# Reading mutations in a minibinder against an MmcQ/YjbR protein

The target, an MmcQ/YjbR family DNA-binding protein from Chloroflexota (possibly a single domain): MPESPRPTPRKKATPKPPTDPFERARLLCLAFPEVIERPSHGEPAFFVKGKLFVTFSVDHHHDGEEALWIKAAPGVQEMLIDDDPEHYYRPPYVGPSGGVAARMNRKAIPWEDIEALIRDAWMLAAPKRLVATLPPPDD

The starting binder, 89 residues long: QKSISRKELKEILEELFKEASHEGSPDSKKHRRRRAKLSFQMPLLRVLGKKLSKEEFKAVSKVIRKKPPKDENFPQEIADEVMKILNKQ

Folding the sequences together gives this model.
Amino acid sequence: MPESPRPTPRKKATPKPPTDPFERARLLCLAFPEVIERPSHGEPAFFVKGKLFVTFSVDHHHDGEEALWIKAAPGVQEMLIDDDPEHYYRPPYVGPSGGVAARMNRKAIPWEDIEALIRDAWMLAAPKRLVATLPPPDD
Amino acid sequence: QKSISRKELKEILEELFKEASHEGSPDSKKHRRRRAKLSFQMPLLRVLGKKLSKEEFKAVSKVIRKKPPKDENFPQEIADEVMKILNKQ
């Protein structure tokens, strides 16, 4: 029968996630609409419509850790630290306002969780009309 | 003081239920807890933090942050408590 369902292409060339956790995080941030990367206080930082939602802390002189500093809704920081203190902590500067740090220098980085955190951070920072244009999930 | 309508709150909760209930094959309590955290509790804090007054949000935030019980249930139990707290207004 012609017009049988097309084979779903299983891309053999699907790019693998970067080995460097900061490069992997960078790609996750840049996948959202209208994200701009530029420095903030000498570290890579990610903005949407002028609002910061993720900063890298790659130079551990700031707080002795290598981490992502992620904008988070009130209550999320405490929930994450209680659940997984190995990977999450309260960073300086943005921590008192609710931001959460996710360590990049640990084994078994919880990337599924971190991807969800970055998505939430972007949604907190972006204007409502831009959030509403977010593409539907992949099929 | 901004408050969402009861209808709007139900719509938010129903949408998050669908996301939290949609799963590939949650075969462990750890996966179910992660699902509740990522697909229900965290987005609920985000949405209600924007839509509620500070007083209203403070009243519900501890309930929303509770660790899931051992079994699950669980977004529904949070949703019911949030509705009760906000309906007292």

The target site combines hydrophobic helical residues (Val76, Met79, Leu80, Ala116, Leu117, Met123, Leu124), acidic ones (Glu78, Asp82, Asp83, Glu112, Asp113, Asp120) and loop residues, including Ala73, Pro74 and Gly75. The binder meets it mainly through helix 2, with Phe57 and Arg65 contributing from helix 3.

All structures and binding effects here are computed, not measured. Each trial mutates the working design, the best binder so far, and is compared with it.

## Trial 1

The binder receives p.Met42Phe and p.Arg46Ala in helix 2. Met42 lies against target Val76, Ala116, Leu117 and Asp120. Arg46 forms a salt bridge with target Asp120 and leans on Met123 and Leu124. Does predicted binding go down?

Result: Yes, sharply, and no reliable complex emerges. Alanine cannot bridge to Asp120, and a rigid ring may crowd position 42; either could be responsible.

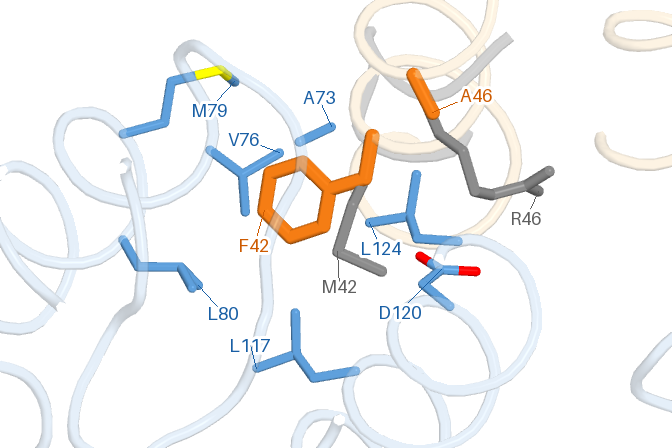
p.Met42Phe and p.Arg46Ala near target Val76, Leu117 and Asp120, with old side chains gray, new ones orange and target residues blue. Throughout, dashed lines are the polar contacts of just the one model drawn; the text counts only contacts that most of the models share.

## Trial 2

Lys29 and Ser39 in helix 2 have no lasting contact with the target. Should p.Lys29Pro with p.Ser39Thr be avoided?

Result: Not necessarily; the pair is predicted to be about neutral and is not kept. The new residues also stay clear of the target, which probably explains the tolerance.

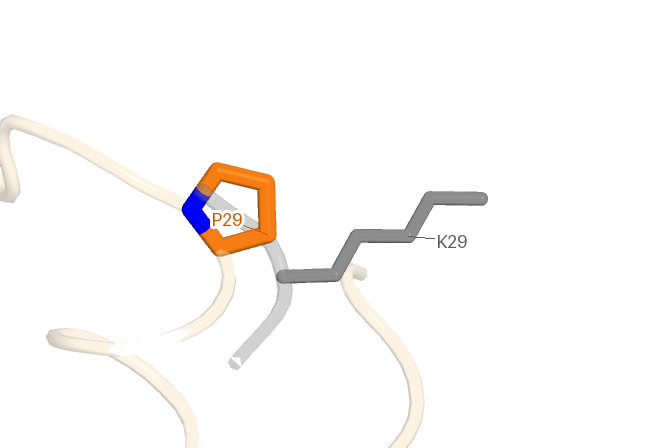
p.Lys29Pro, with no target residue close enough to draw.

## Trial 3

Neither His22 in helix 1 nor Pro26 in a loop engages the target. Statement: p.His22Arg with p.Pro26Asn would impair recognition. True?

Result: Not true; predicted recognition stays about steady, and the working design stands. Arg22 grazes target Pro136, while Asn26 stays clear. Binder Arg65 gains contact with target Met79 and a salt bridge to Asp82, but binder Lys50 loses target Met123 and Leu124. These shifts may cancel.

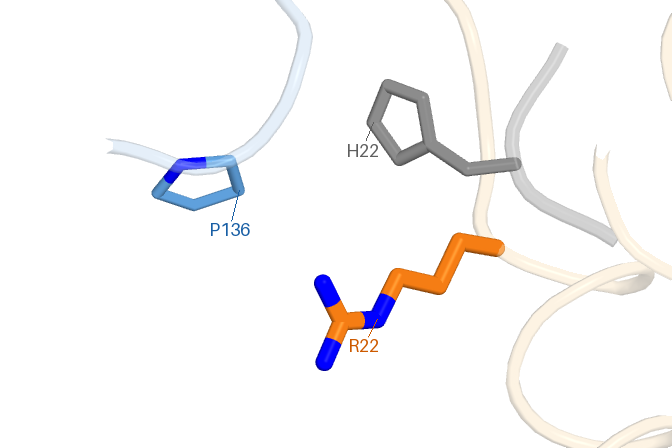
p.His22Arg beside target Pro136.

## Trial 4

In helix 2, Arg33 brushes target Asp83, and Leu38 rests on target Asp113 and Ala116. How should the variant with p.Arg33Asn and p.Leu38His rank against the working design?

Result: Below it in predicted binding. Asn33 loses touch, while His38 keeps both neighbors and hydrogen-bonds to Asp113. Binder Met42 shifts from target Ala116 toward Met79, binder Arg46 from target Asp120 and Met123 toward Ala73, and binder Glu23 nears the like-charged target Asp139. The new bond apparently cannot offset this rearrangement.

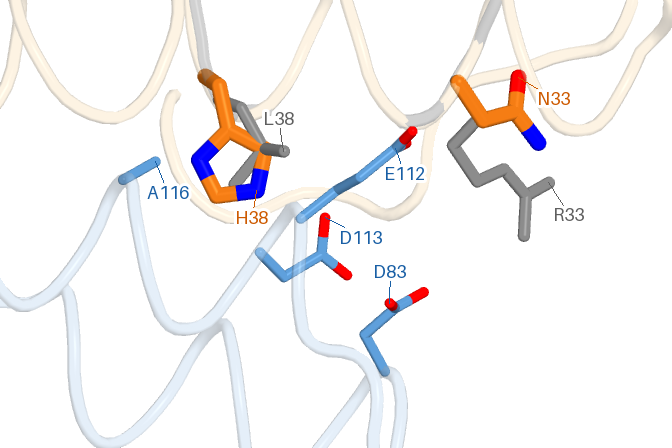
p.Leu38His and p.Arg33Asn with target Asp83, Asp113 and Ala116.

## Trial 5

Arg33 lightly touches target Asp83, and Leu45, also in helix 2, covers target Gly75 and Val76. After p.Arg33Tyr and p.Leu45Ile, is binding expected to fall?

Result: Yes, predicted binding falls. Tyr33 lies against Asp83 and hydrogen-bonds to it; Ile45 keeps Val76 but trades Gly75 for Ala73. The lost positive charge or isoleucine's branching near the backbone could account for the decline.

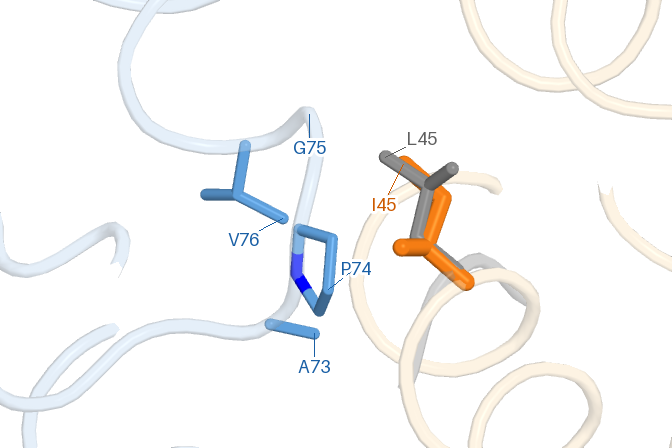
p.Leu45Ile beside target Ala73, Gly75 and Val76.

## Trial 6

Leu38 contacts target Asp113 and Ala116, while Arg46 pairs with target Asp120. Should p.Leu38Gln with p.Arg46Ile be avoided?

Result: Yes, predicted binding drops steeply, leaving no dependable pose. Glutamine puts a polar group into a packing position and isoleucine removes a salt bridge, so both are plausible causes.

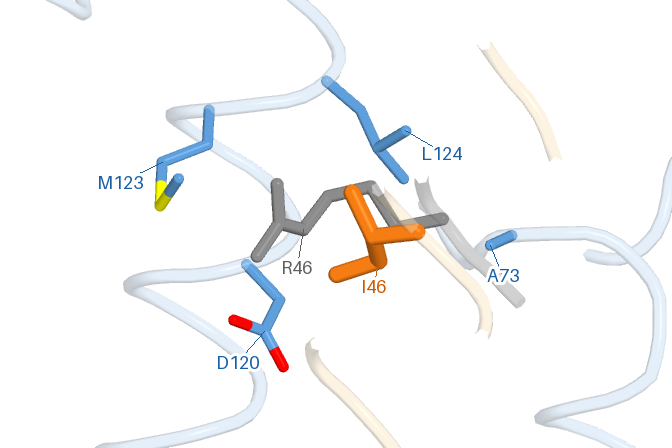
p.Arg46Ile near target Asp120, Met123 and Leu124.

## Trial 7

Leu38 sits against target Asp113 and Ala116, and Leu45 against target Gly75 and Val76. Statement: p.Leu38Ile with p.Leu45Gln would impair recognition. True?

Result: True, predicted recognition is severely impaired, and the binder cannot be placed with confidence. Isoleucine changes the shape at 38, while glutamine probably suits the nonpolar surface at Val76 poorly.

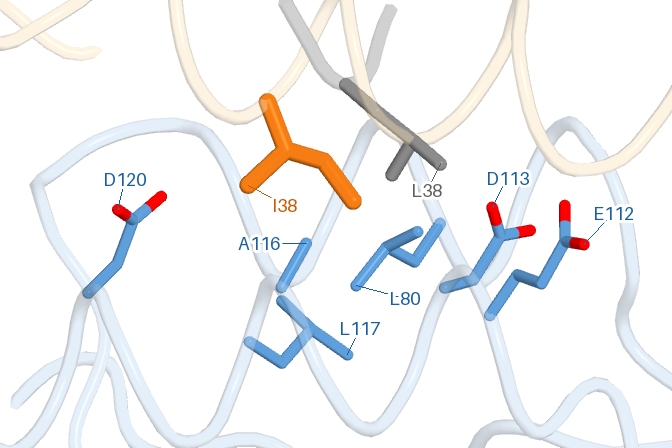
p.Leu38Ile near target Asp113, Ala116 and Leu117.

## Trial 8

Lys37 in helix 2 crosses target Met79 and Leu80 and forms salt bridges with Asp83 and Asp113. Arg46 bridges to target Asp120. Where should the variant with p.Lys37Leu and p.Arg46Met rank?

Result: Far below the working design in predicted binding, with no trustworthy pose. Both replacements offer hydrophobic surface but no charge, suggesting that packing alone cannot satisfy this acidic site.

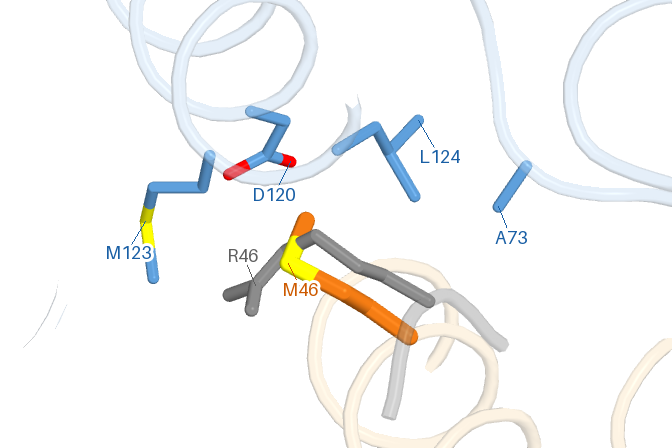
p.Arg46Met near target Asp120, Met123 and Leu124.

## Trial 9

Lys37 pairs with target Asp83 and Asp113, and Arg65 in helix 3 touches target Gly75. Do p.Lys37Glu and p.Arg65Glu lower predicted binding?

Result: Yes, greatly, and the docking becomes uncertain. Reversing these charges probably turns attraction to the target's carboxylates into repulsion.

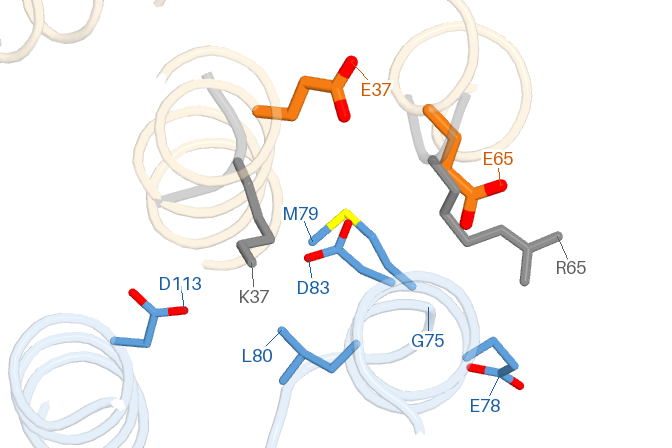
p.Arg65Glu and p.Lys37Glu, overlaid on the earlier pose near target Glu78, Asp83 and Asp113.

## Trial 10

Arg35 in helix 2 and Lys66 in a loop make no sustained target contact. Should p.Arg35Leu with p.Lys66Arg be avoided?

Result: No, the pair boosts predicted binding, and both mutations enter the working design. Neither new residue engages the target, and binder Lys50 loses its hydrogen bond to the backbone of target Met123. The contacts do not explain the gain.

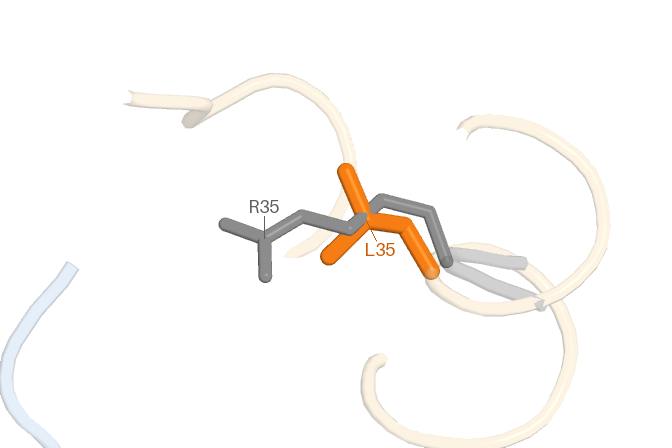
p.Arg35Leu, with no target residue within drawing range.

## Trial 11

In helix 2, Arg34 forms salt bridges with target Glu112 and Asp113, and Lys50 touches target Leu124. Statement: p.Arg34Tyr with p.Lys50Trp would impair recognition. True?

Result: True, predicted recognition suffers badly, and no convincing complex forms. Losing Arg34's ion pairs is a likely cause, though tryptophan's bulk may contribute.

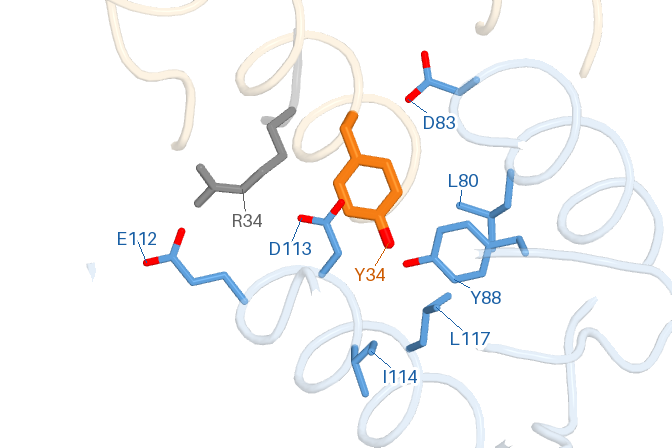
p.Arg34Tyr, overlaid on the earlier pose near target Glu112 and Asp113.

## Trial 12

Leu38 rests on target Asp113 and Ala116, while Pro43 in the same helix skims target Asp120. How should the variant with p.Leu38His and p.Pro43His rank?

Result: Far below the working design in predicted binding, with its position unresolved. His38 still allowed docking in trial 4, so replacing proline may add harm, perhaps by altering the helix's shape, although the backgrounds also differ.

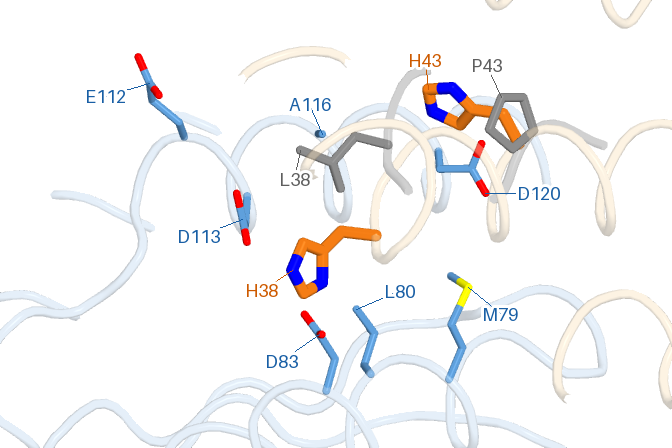
p.Leu38His and p.Pro43His, overlaid on the earlier pose near target Asp113, Ala116 and Asp120.

## Trial 13

Leu38 contacts target Asp113 and Ala116. The binder's loop residue Lys67 lies against target Asp82 and hydrogen-bonds to its backbone. After p.Leu38Val and p.Lys67Asn, does predicted binding go down?

Result: Yes, by a large margin. Val38 keeps the same neighbors, but Asn67 lets go of Asp82. The lost loop contact may matter, and the smaller valine may fill its space less well.

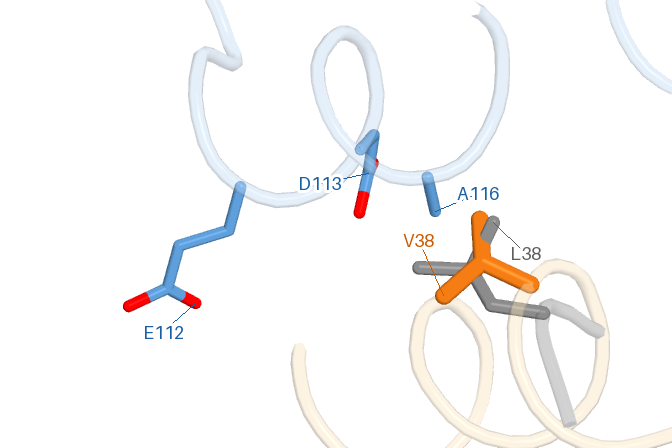
p.Leu38Val beside target Glu112, Asp113 and Ala116.

## Trial 14

Met42 nestles among target Val76, Ala116, Leu117 and Asp120, and Arg46 bridges to that aspartate. Should p.Met42His with p.Arg46Ser be avoided?

Result: Yes, predicted binding plunges, and no credible pose remains. Histidine brings a polar ring to a largely hydrophobic patch, while serine lacks arginine's reach and charge. Every replacement of Arg46 has fared this way, though always alongside another mutation.

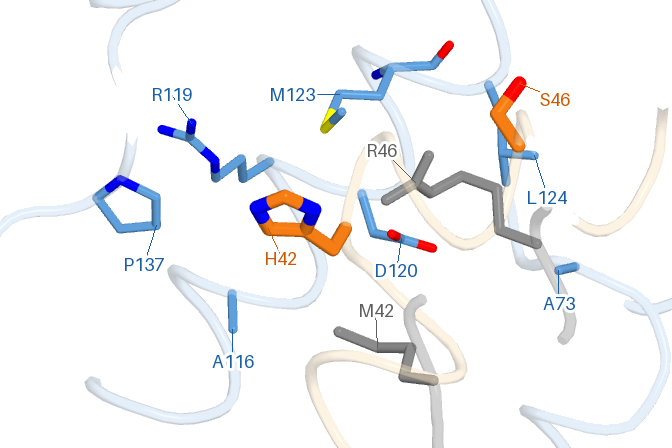
p.Met42His and p.Arg46Ser, overlaid on the earlier pose near target Ala116, Asp120 and Leu124.

## Trial 15

Glu23 in helix 1 has no persistent target contact; Met42 meets target Val76, Ala116, Leu117 and Asp120. Statement: p.Glu23Gln with p.Met42Leu would impair recognition. True?

Result: Not true; predicted recognition improves, and both mutations are carried forward. Leu42 keeps methionine's neighbors, binder Leu45 gains target Met79, and Gln23 grazes target Pro137 and Asp139. Leucine may fit more snugly, or removing a negative charge near Asp139 may help; the trial cannot separate them.

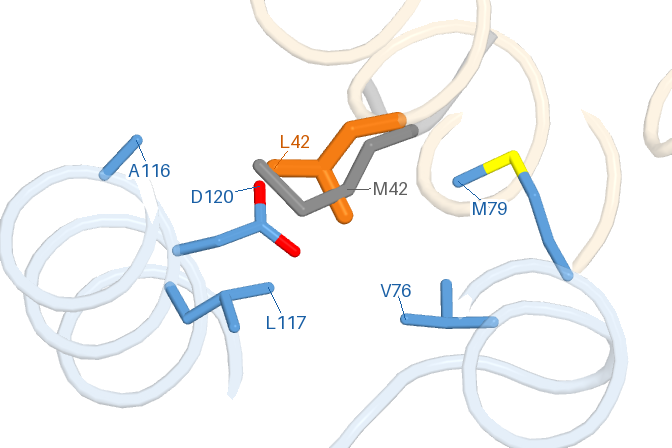
p.Met42Leu among target Val76, Ala116, Leu117 and Asp120.

## Trial 16

Leu45 now covers target Gly75, Val76 and Met79, while Arg65 lies along target Gly75, Glu78 and Met79. Where should the variant with p.Leu45Ile and p.Arg65Glu rank?

Result: Far below the working design in predicted binding, without a reliable pose. Ile45 accompanied a milder decline in trial 5, so repulsion between Glu65 and target Glu78 may deepen the loss.

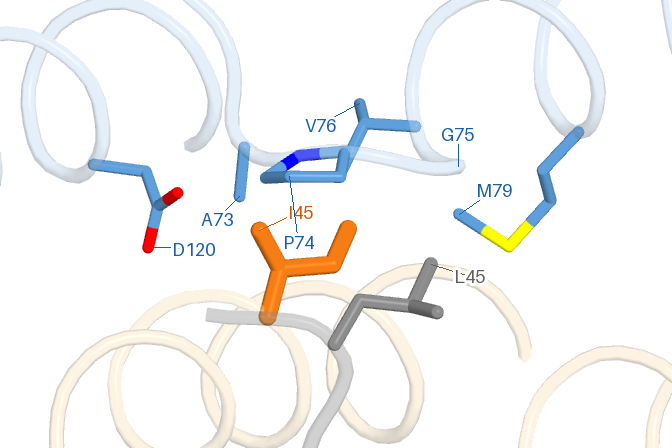
p.Leu45Ile, overlaid on the earlier pose near target Gly75, Val76 and Met79.

## Trial 17

Arg6 in helix 1 and Pro69 in a loop have no stable contact with the target. Do p.Arg6Glu and p.Pro69Lys reduce predicted binding?

Result: No, it rises instead, and both join the working design. Neither new residue engages the target, so the contacts offer no explanation; an effect on the binder's own fold is possible.

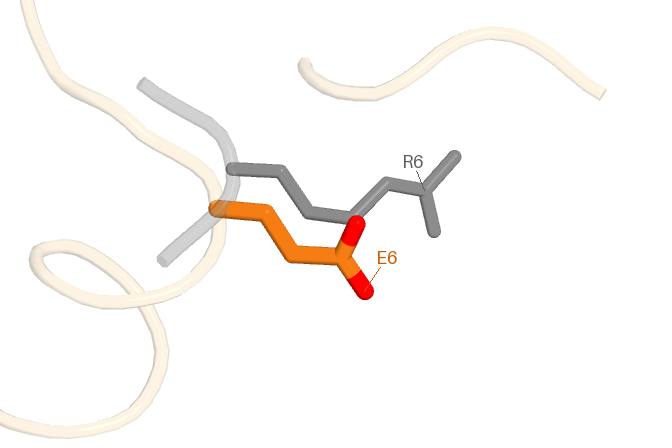
p.Arg6Glu, with no target residue near enough to show.

## Trial 18

Leu45 rests on target Gly75, Val76 and Met79, and Lys67 hydrogen-bonds to the backbone of target Asp82. Should p.Leu45Phe with p.Lys67Trp be avoided?

Result: Yes, predicted binding drops heavily. Phe45 keeps the same neighbors, but Trp67 loses Asp82. Binder Lys37 also loses its salt bridge to target Asp113, and binder Arg65 leaves target Gly75. The larger ring at 45 may push the surfaces apart.

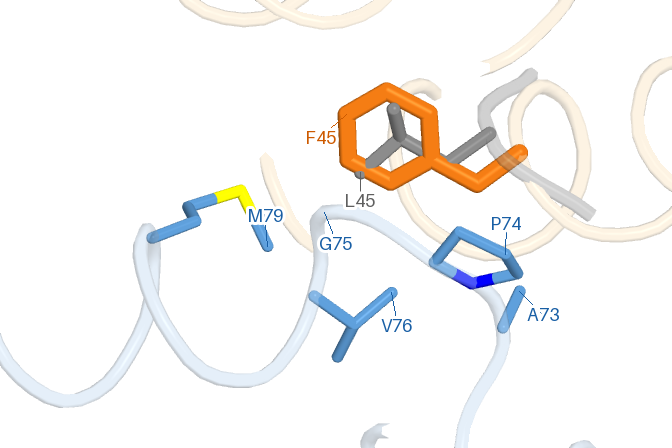
p.Leu45Phe beside target Gly75, Val76 and Met79.

## Trial 19

Leu35 does not engage the target, whereas Leu45 covers target Gly75, Val76 and Met79. Statement: p.Leu35Arg, which restores the starting residue, together with p.Leu45Phe would impair recognition. True?

Result: True, predicted recognition is greatly impaired. Arg35 brushes target Glu112, Phe45 keeps leucine's neighbors, and binder Leu38 shifts from target Ala116 to Leu80. Binder Lys37 and Arg65 lose the same contacts as in trial 18, which points to the shared phenylalanine without isolating it.

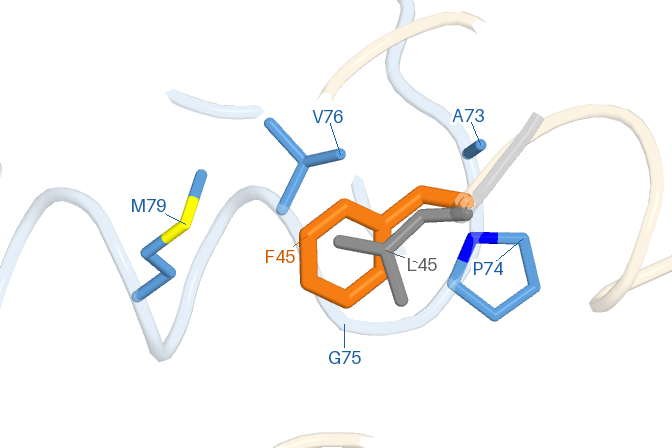
p.Leu45Phe near target Pro74, Gly75, Val76 and Met79.

## The final design

The best design overall comes from trial 17 and carries p.Arg6Glu, p.Glu23Gln, p.Arg35Leu, p.Met42Leu, p.Lys66Arg and p.Pro69Lys. Its predicted binding is far better than the starting binder's, and its interface is modelled with confidence.

Its sequence: QKSISEKELKEILEELFKEASHQGSPDSKKHRRRLAKLSFQLPLLRVLGKKLSKEEFKAVSKVIRRKPKKDENFPQEIADEVMKILNKQ

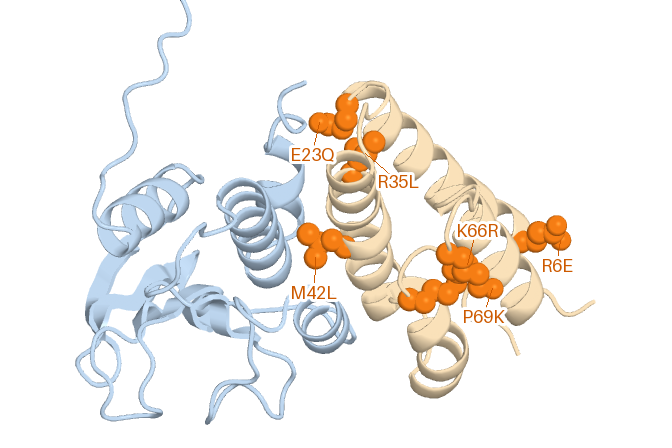
The final complex, with the target pale blue, the binder pale orange and side chains that differ from the start as orange spheres.

## What this target wants from a binder

The predictions favor an aliphatic core on helix 2: Leu38 against target Asp113 and Ala116, Leu42 against target Val76, Ala116 and Leu117, and Leu45 over target Gly75, Val76 and Met79. Methionine also serves at 42. Binder Gln41 adds contact with target Met79, and Phe57 with target Pro74, though neither is tested.

Around that core they favor long, positively charged side chains. Binder Arg33 pairs with target Asp83, Arg34 with Glu112, Lys37 with Asp83 and Asp113, and Arg46 with Asp120. Binder Arg65 lies beside target Glu78, and Lys67 reaches the backbone of target Asp82.

Because mutations come in pairs, individual effects remain inferences. Still, the predictions argue against neutralizing or reversing those charges, against aromatic or polar residues in the core, and against isoleucine or valine in place of Leu38 or Leu45. The gains they favor preserve this pattern, with a conservative exchange at 42 and changes outside the main interface.